The target is a stress-response A/B barrel domain-containing protein from Naegleria.

Target sequence: MSKKVDHVVFFKLREVSEEKEKELMEELNALPSKIEGVQTLTFGRNITPERAKGYNYALRATFDSREIIQKYAIHPDHVKVATKLKELFEAPPICLDWEY

Starting nanobody, numbered sequentially along the chain: QVQLVESGGGLVQAGDSLRLSCAASGRTSSKYVVGWFRQALGKEREFVAVINSSDGTTYYTDSVKGRFTISRDNAKNTVYLQMNSLKPEDTAVYYCARQDYDDDDDYSIDFGPIYWGQGTQVTVSS

The two are predicted to dock like this:
Amino acid sequence: MSKKVDHVVFFKLREVSEEKEKELMEELNALPSKIEGVQTLTFGRNITPERAKGYNYALRATFDSREIIQKYAIHPDHVKVATKLKELFEAPPICLDWEY
Amino acid sequence: QVQLVESGGGLVQAGDSLRLSCAASGRTSSKYVVGWFRQALGKEREFVAVINSSDGTTYYTDSVKGRFTISRDNAKNTVYLQMNSLKPEDTAVYYCARQDYDDDDDYSIDFGPIYWGQGTQVTVSS
């Protein structure tokens, strides 16, 4: 009955070591199991940089409903990794949410 | 910087009501998300309720739906959690968290600064 939400974020991140990248991937991939209402989440490095205007990572998550957007944003497990990502920003991220 | 102070906790009997307050001071955004979380002894902190200032969106964990109401008073820069029909399983330390944000590129809802209160104890005896 409730429409689901796709949550997409495009990042412009400074380069990090392979070890740091793996750590971020693991923390982000764990969020669906830690935050009820987050169905899926993927985070990855862009493979088509020619048209990306310097955006080099993207995140896509699926939420059970639009209300989960706020729960996700303030949830401590998300905030922990979001804080690490914010330290790497070279530009503000682009965030979109849509129902389907 | 923003400081959050929770208040309103205490010892009550099952069936009673309590109203928790989360008062914010300092330089706050008019756009924010406030969440209530609770942590029972020996358990992990769990989500209770959230409110978004911009559209008034609220969301509650299933175990409190119909009993708890989150609300805001922008003039007092305070968010409330009205807890009715309290049960022993509601016993916990209650924490508020606040994320300020705006529609500008600096502070998206996911990445705005976040602040935590110190916690207030709620104990519900049978």
């Amino acid at each position: 009955m409730s429409k689901k939400v796709d949550h997409v974020v495009f990042f412009k991140l400074r380069e990090v070591s392979e070890e740091k990248e793996k750590e971020l991937m693991e923390e982000l991939n764990a969020l669906p199991s830690k935050i009820e209402g987050v169905q899926t989440l993927t985070f990855g490095r862009n493979i088509t940089p020619e048209r990306a205007k310097g955006y080099n990572y993207a995140l896509r998550a699926t939420f059970d409903s639009r209300e989960i957007i706020q729960k996700y944003a303030i949830h401590p497990d998300h905030v922990k990794v979001a804080t690490k990502l914010k330290e790497l920003f070279e530009a503000p991220p682009i965030c979109l949410d849509w129902e389907y | 910087q923003v400081q959050l102070v929770e208040s309103g906790g205490g010892l009550v009997q099952a069936g009673d009501s309590l109203r928790l307050s989360c008062a914010a001071s300092g330089r706050t955004s008019s756009k924010y998300v406030v969440g209530w979380f609770r942590q029972a002894l020996g358990k992990e902190r769990e989500f209770v309720a959230v409110i978004n200032s911009s559209d008034g969106t609220t969301y509650y964990t299933d175990s409190v739906k119909g009993r708890f109401t989150i609300s805001r008073d922008n003039a007092k820069n305070t968010v409330y959690l009205q807890m009715n029909s309290l049960k022993p399983e509601d016993t916990a330390v209650y924490y508020c968290a606040r994320q300020d944000y705006d529609d500008d590129d600096d502070y998206s809802i996911d990445f705005g600064p976040i602040y935590w209160g110190q916690g207030t104890q709620v104990t519900v005896s049978s």

All structures and binding outcomes here are computed predictions, and none has been measured.

## Variant 1: R98Y

R98, in the binder's CDR3, only grazes the target's I74. The prediction is that R98Y weakens binding greatly. No reliable pose emerges, and so slight an original contact does not explain the loss. The starting design remains the baseline.

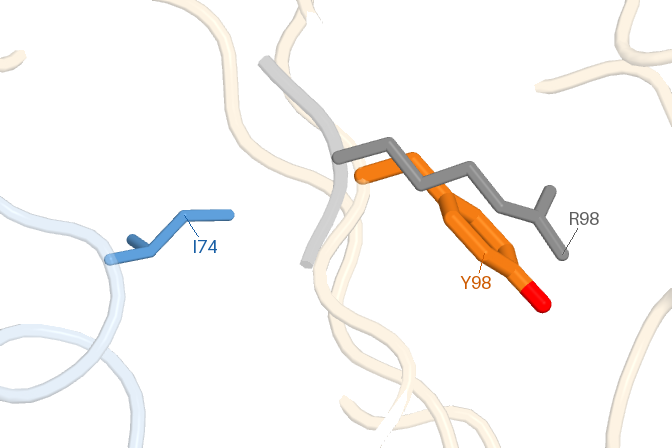
R98Y near target I74, with the old side chain in gray, the new one in orange and target residues in blue. Only one of the repeated predictions is pictured each time, with dashes for its possible hydrogen bonds; the discussion ignores those that don't recur across predictions.

## Variant 2: T57S + G112A

The binder's T57, in CDR2, rests against target E67, while G112 in CDR3 brushes target K86. With T57S + G112A included, the binder is expected to track the baseline closely, and neither is kept.

S57 skims target E67 and Q70, and A112 has no stable partner. New contacts from binder Q99 to target I74, and from binder Y107 to target P92 and P93, may offset these small losses.

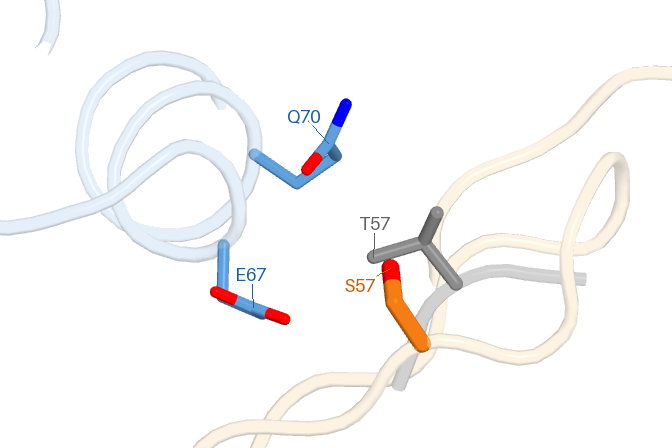
T57S beside target E67 and Q70.

## Variant 3: Y59M

Y59 in CDR2 lies against the target's helical residues E67, I68 and K71. Think of Y59M as a neutral substitution for predicted binding, which leaves the baseline in place. Methionine reaches the same residues, suggesting that this patch can be covered without an aromatic ring or hydroxyl.

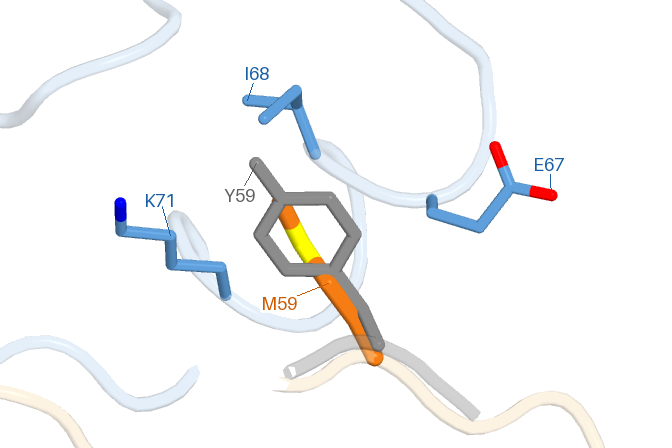
Y59M against target E67, I68 and K71.

## Variant 4: D105L + G112Y

In CDR3, D105 contacts target P92 and G112 lightly touches target K86. The D105L + G112Y variant is likely to bind far more loosely than the baseline and is dropped.

It has no dependable pose. A tyrosine may crowd the loop where alanine was tolerated, but losing the aspartate could also be responsible.

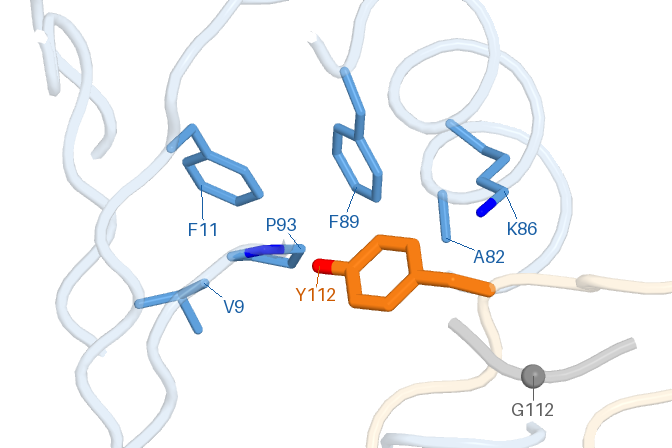
G112Y near target V9, F11, A82, K86, F89 and P93.

## Variant 5: R98W + Y107Q

Both CDR3 residues are marginal to the interface, R98 grazing target I74 and Y107 grazing target K86. If we introduce R98W + Y107Q, the models show tighter binding, and this becomes the baseline.

The new side chains touch the same partners just as lightly, but binder D106 now meets target F89. The pair may help by reshaping the loop. Neither can be credited alone, and the contacts do not show why tryptophan is accepted here when tyrosine alone was not.

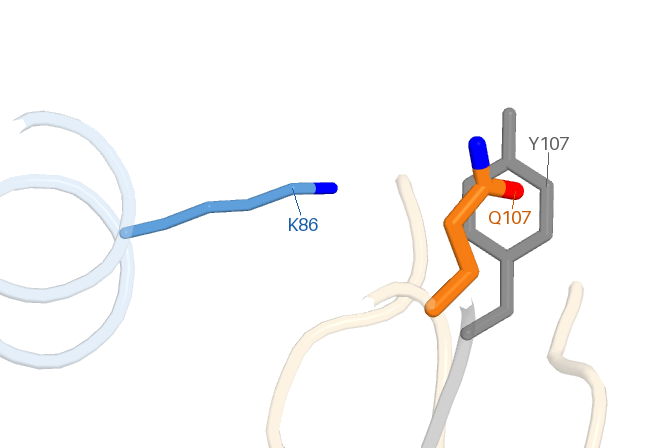
Y107Q beside target K86.

## Variant 6: D106Y + Q107Y

The binder's D106 sits against target K86 and F89, and Q107 just reaches K86. The expectation is that D106Y + Q107Y weakens binding sharply, so both are discarded.

The pose shifts, leaving Y106 brushing target Q70 and Y107 against target D97. Since tyrosine at 107 was present in the starting design, suspicion falls on 106, where a large ring may disturb the loop's fit.

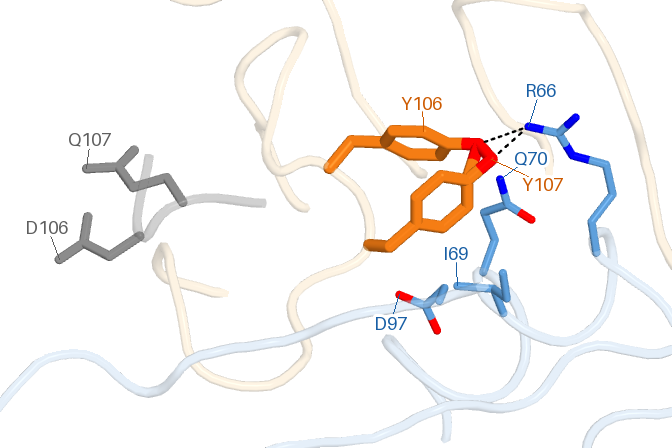
D106Y + Q107Y with target R66, I69, Q70 and D97, the old binder laid onto the new pose.

## Variant 7: N52M + D105W

In the baseline, N52 of CDR2 hydrogen-bonds to target Q70, and D105 has only a faint contact with target P92. With N52M + D105W, the binder is predicted to fall far short of the baseline, which stands.

W105 spreads over target F89, A91, P92 and P93, but binder D106 loses its contact with F89. M52 touches Q70 without the hydrogen bond. The added nonpolar surface apparently cannot repay those losses.

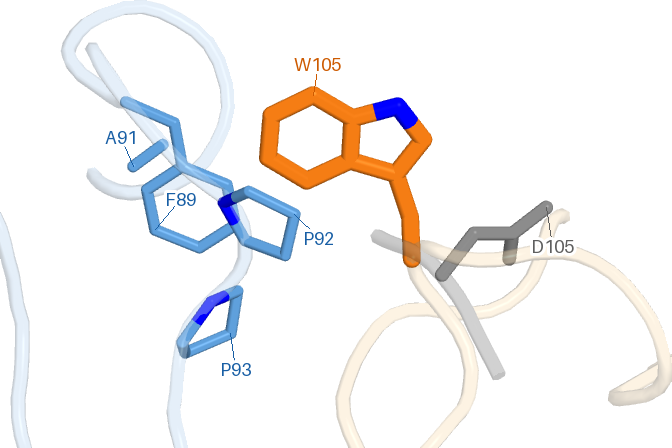
D105W with target F89, A91, P92 and P93.

## Variant 8: Q99R

Q99 in CDR3 makes glancing contact with target A73 and I74. Think of Q99R as an upgrade to predicted binding, and it joins the baseline.

R99 hydrogen-bonds to the backbone of target A73, and binder F111 gains side-chain packing with target K86. Arginine's length and hydrogen-bond donors probably let it reach a carbonyl that glutamine did not engage.

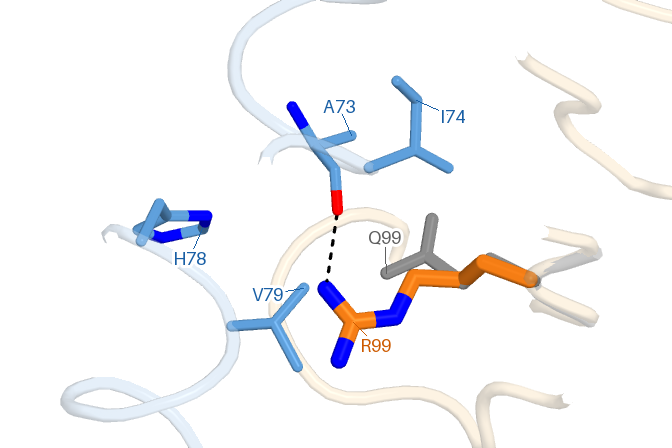
Q99R with target A73, I74, H78 and V79.

## Variant 9: D106E + I114D

D106 now makes a backbone hydrogen bond with target K86 and lies against K86 and F89. Further along CDR3, I114 covers target I74 and V79. The D106E + I114D variant is likely to be much looser than the baseline and is set aside.

No trustworthy pose is found. Placing a carboxylate against two nonpolar side chains is a plausible cause, although the longer acid at 106 may contribute.

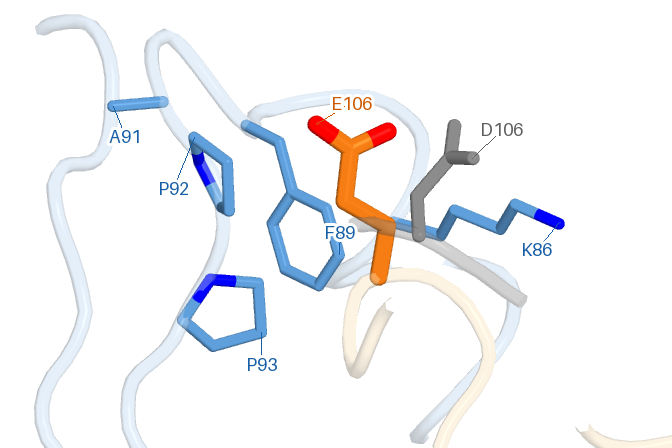
D106E with target K86, F89, A91, P92 and P93, the variant laid onto the earlier design's pose.

## Variant 10: V50Y + Y59R

In CDR2, V50 nestles against target Q70, K71 and I74, while Y59 covers target E67, I68 and K71. If we introduce V50Y + Y59R, modelled binding becomes far looser, and the baseline holds.

Y50 hydrogen-bonds to the backbone of target E67, and R59 forms a salt bridge with that residue. However, position 50 loses I74, position 59 loses I68 and K71, and binder D106 no longer leans on target K86. Polar gains seem a poor exchange for close packing on this helix.

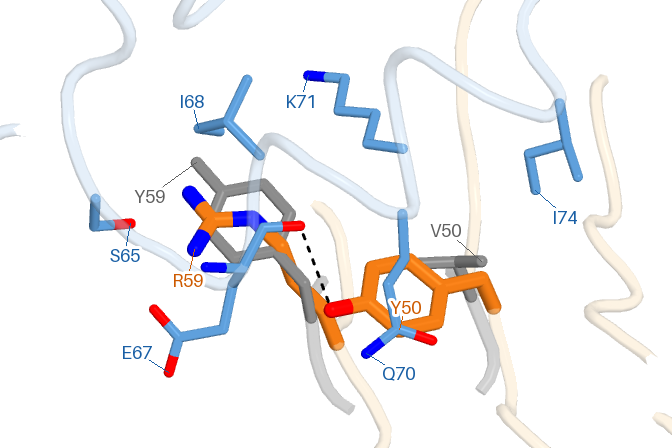
V50Y + Y59R with target S65, E67, I68, Q70, K71 and I74.

## Variant 11: R99L + F111Y

R99 bonds to the target's A73 backbone. F111, also in CDR3, sits among target F11, A82, K86, F89 and P93, with a backbone hydrogen bond to K86. The prediction is that R99L + F111Y weakens binding, so neither is retained.

L99 contacts A73 and I74 but has no side-chain donor. Y111 keeps its backbone bond and most neighbours, though it brings a hydroxyl into a largely nonpolar pocket. Binder D106 lets go of K86 and replaces D105 against target P92. Either substitution could account for the decline.

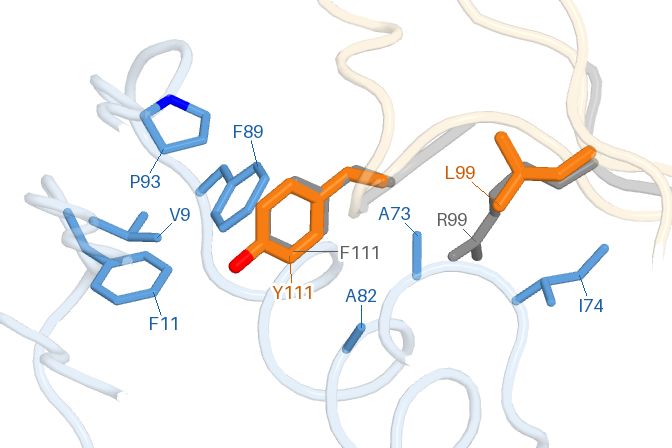
R99L + F111Y with target V9, F11, A73, I74, A82, F89 and P93.

## Variant 12: V33A + D106Y

V33 in CDR1 contacts target Q70 and I74, and D106 engages target K86 and F89. With V33A + D106Y included, the binder is expected to underperform the baseline by a wide margin, and the pair is dropped.

A33 retains Q70 but no longer reaches I74. Y106 lies on target F89, P92 and P93, giving up K86 and its hydrogen bond. Both losses may matter, and binder R99's added contact with target A73 does not appear to compensate.

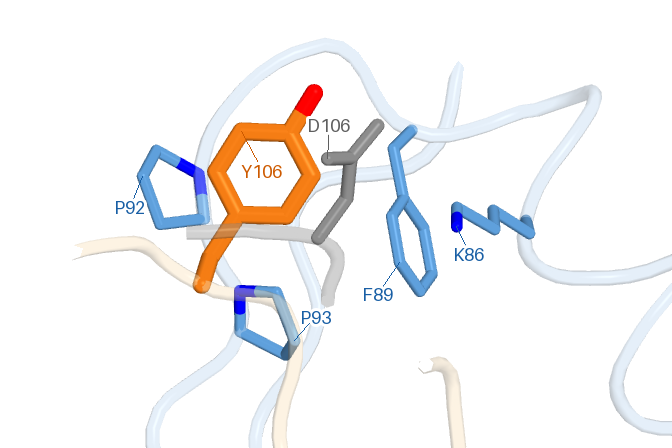
D106Y with target K86, F89, P92 and P93.

## Variant 13: N52S + F111W

The binder's N52 hydrogen-bonds to target Q70, and F111 occupies the pocket beside target F11 and F89. Think of N52S + F111W as a downgrade to predicted binding, leaving the baseline as it is.

W111 keeps the phenylalanine's contacts and adds target L85, while binder D102 forms a salt bridge with target K86. Against that, the shorter S52 loses the bond to Q70, binder D106 releases K86, and binder D105 leaves target P92. The lost hydrogen bonds may outweigh the fuller pocket.

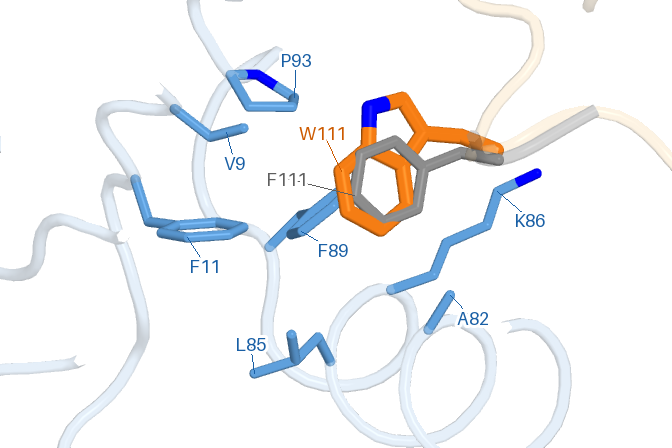
F111W with target V9, F11, A82, L85, K86, F89 and P93.

## Variant 14: V33L + T57I

The binder's V33 touches target Q70 and I74, and T57 now rests on Q70. The V33L + T57I variant is likely to be looser than the baseline and is not kept.

L33 trades I74 for target A73, and I57 only skims target R66, E67 and Q70. The binder also loses N52's bond to Q70, V50's contact with target K71 and D106's packing against target K86. The extra bulk may unsettle a snug fit along the helix.

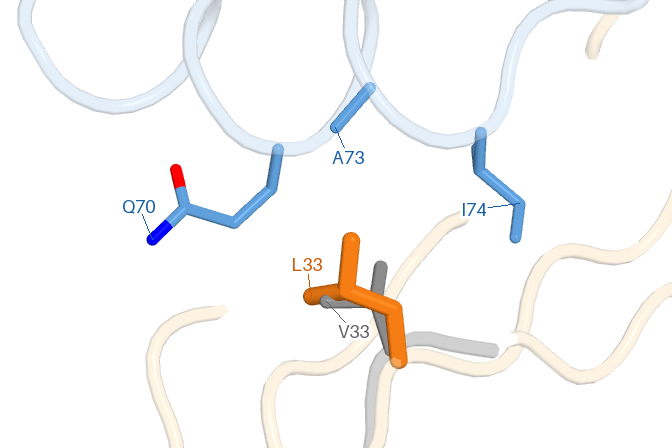
V33L with target Q70, A73 and I74.

## Variant 15: Y59L + F111W

The binder's Y59 covers target E67, I68 and K71, and F111 sits in the pocket lined by target F11, A82, K86, F89 and P93. If we introduce Y59L + F111W, computed binding tightens, giving a new baseline.

L59 preserves the helix contacts, and W111 again extends to target L85. Binder D110 loses a hydrogen bond to target H7 but gains contact with target Y72. Unlike in variant 13, the bonds from binder N52 and D106 survive. That may let better pocket filling pay off, though leucine's share cannot be separated.

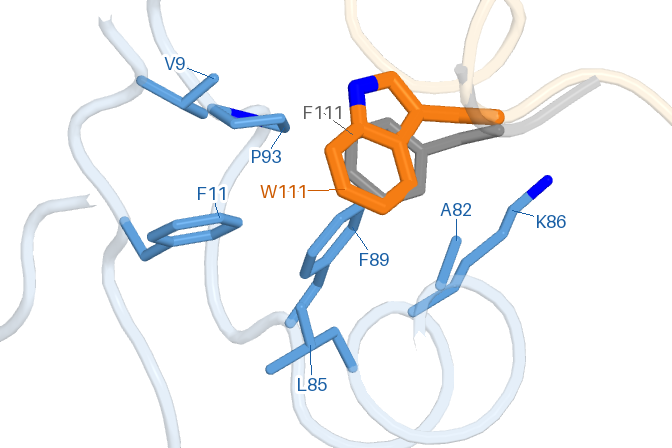
F111W among target V9, F11, A82, L85, K86, F89 and P93.

## Variant 16: L59I + D110E

L59 spans target E67, I68 and K71, while D110 in CDR3 lies against target Y72 and H78. The expectation is that L59I + D110E weakens binding, so the baseline stays.

E110 hydrogen-bonds to target H7 and H78 but leaves Y72, and I59, branched closer to the backbone, misses K71. Binder A97 gains target I74 as binder V50 loses it, and W111 loses its packing against target K86. Again, new polar bonds seem not to repay poorer packing.

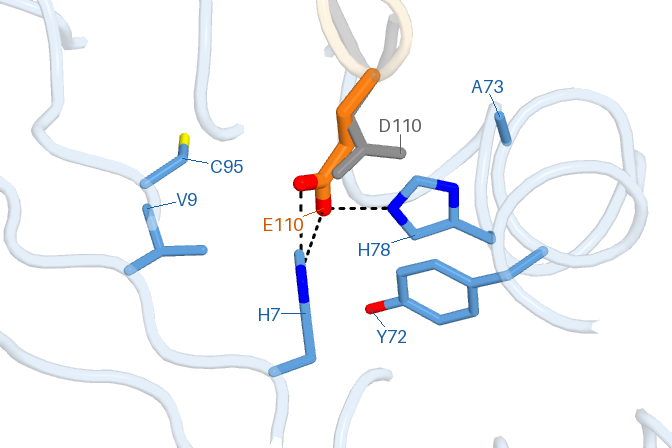
D110E with target H7, V9, Y72, A73, H78 and C95.

## What the target wants

The best design is variant 15, carrying Y59L, R98W, Q99R, Y107Q and F111W. It has a confidently modelled interface and is predicted to bind far better than the start.

Final sequence: QVQLVESGGGLVQAGDSLRLSCAASGRTSSKYVVGWFRQALGKEREFVAVINSSDGTTLYTDSVKGRFTISRDNAKNTVYLQMNSLKPEDTAVYYCAWRDYDDDDDQSIDWGPIYWGQGTQVTVSS

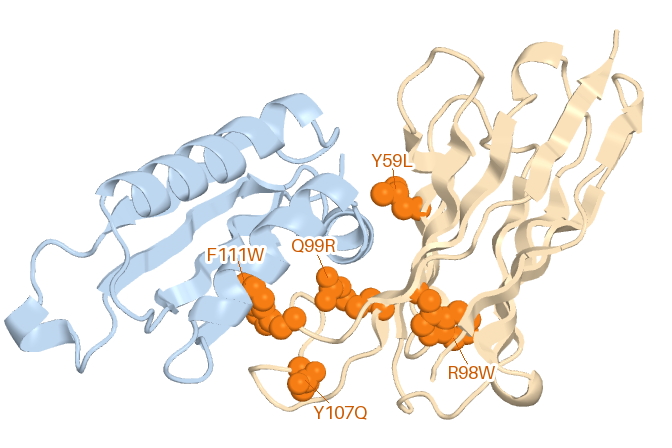
The final complex, with the target in pale blue, the binder in pale orange and side chains that differ from the start as orange spheres.

The predictions favor close packing along target residues 67 to 79. On the binder, that means compact valines at 33 and 50, leucine at 59 (with tyrosine or methionine also workable) and nonpolar I114, while framework F37, F47 and W116 complete the surface. The target pocket around F11, L85 and F89 suits a large nonpolar aromatic at binder position 111, with tryptophan favored in combination with L59.

The favored polar contacts are binder N52 to target Q70, R99 to the target's A73 backbone, and D106's backbone bond with target K86. W98 and Q107 are best kept together, although their role appears indirect.

The predictions discourage tyrosine at binder position 98. Mostly on the evidence of paired substitutions, they also discourage bulky residues at 50, 105, 106 and 112, a charge at 114, and new hydrogen bonds or salt bridges bought at the cost of existing packing.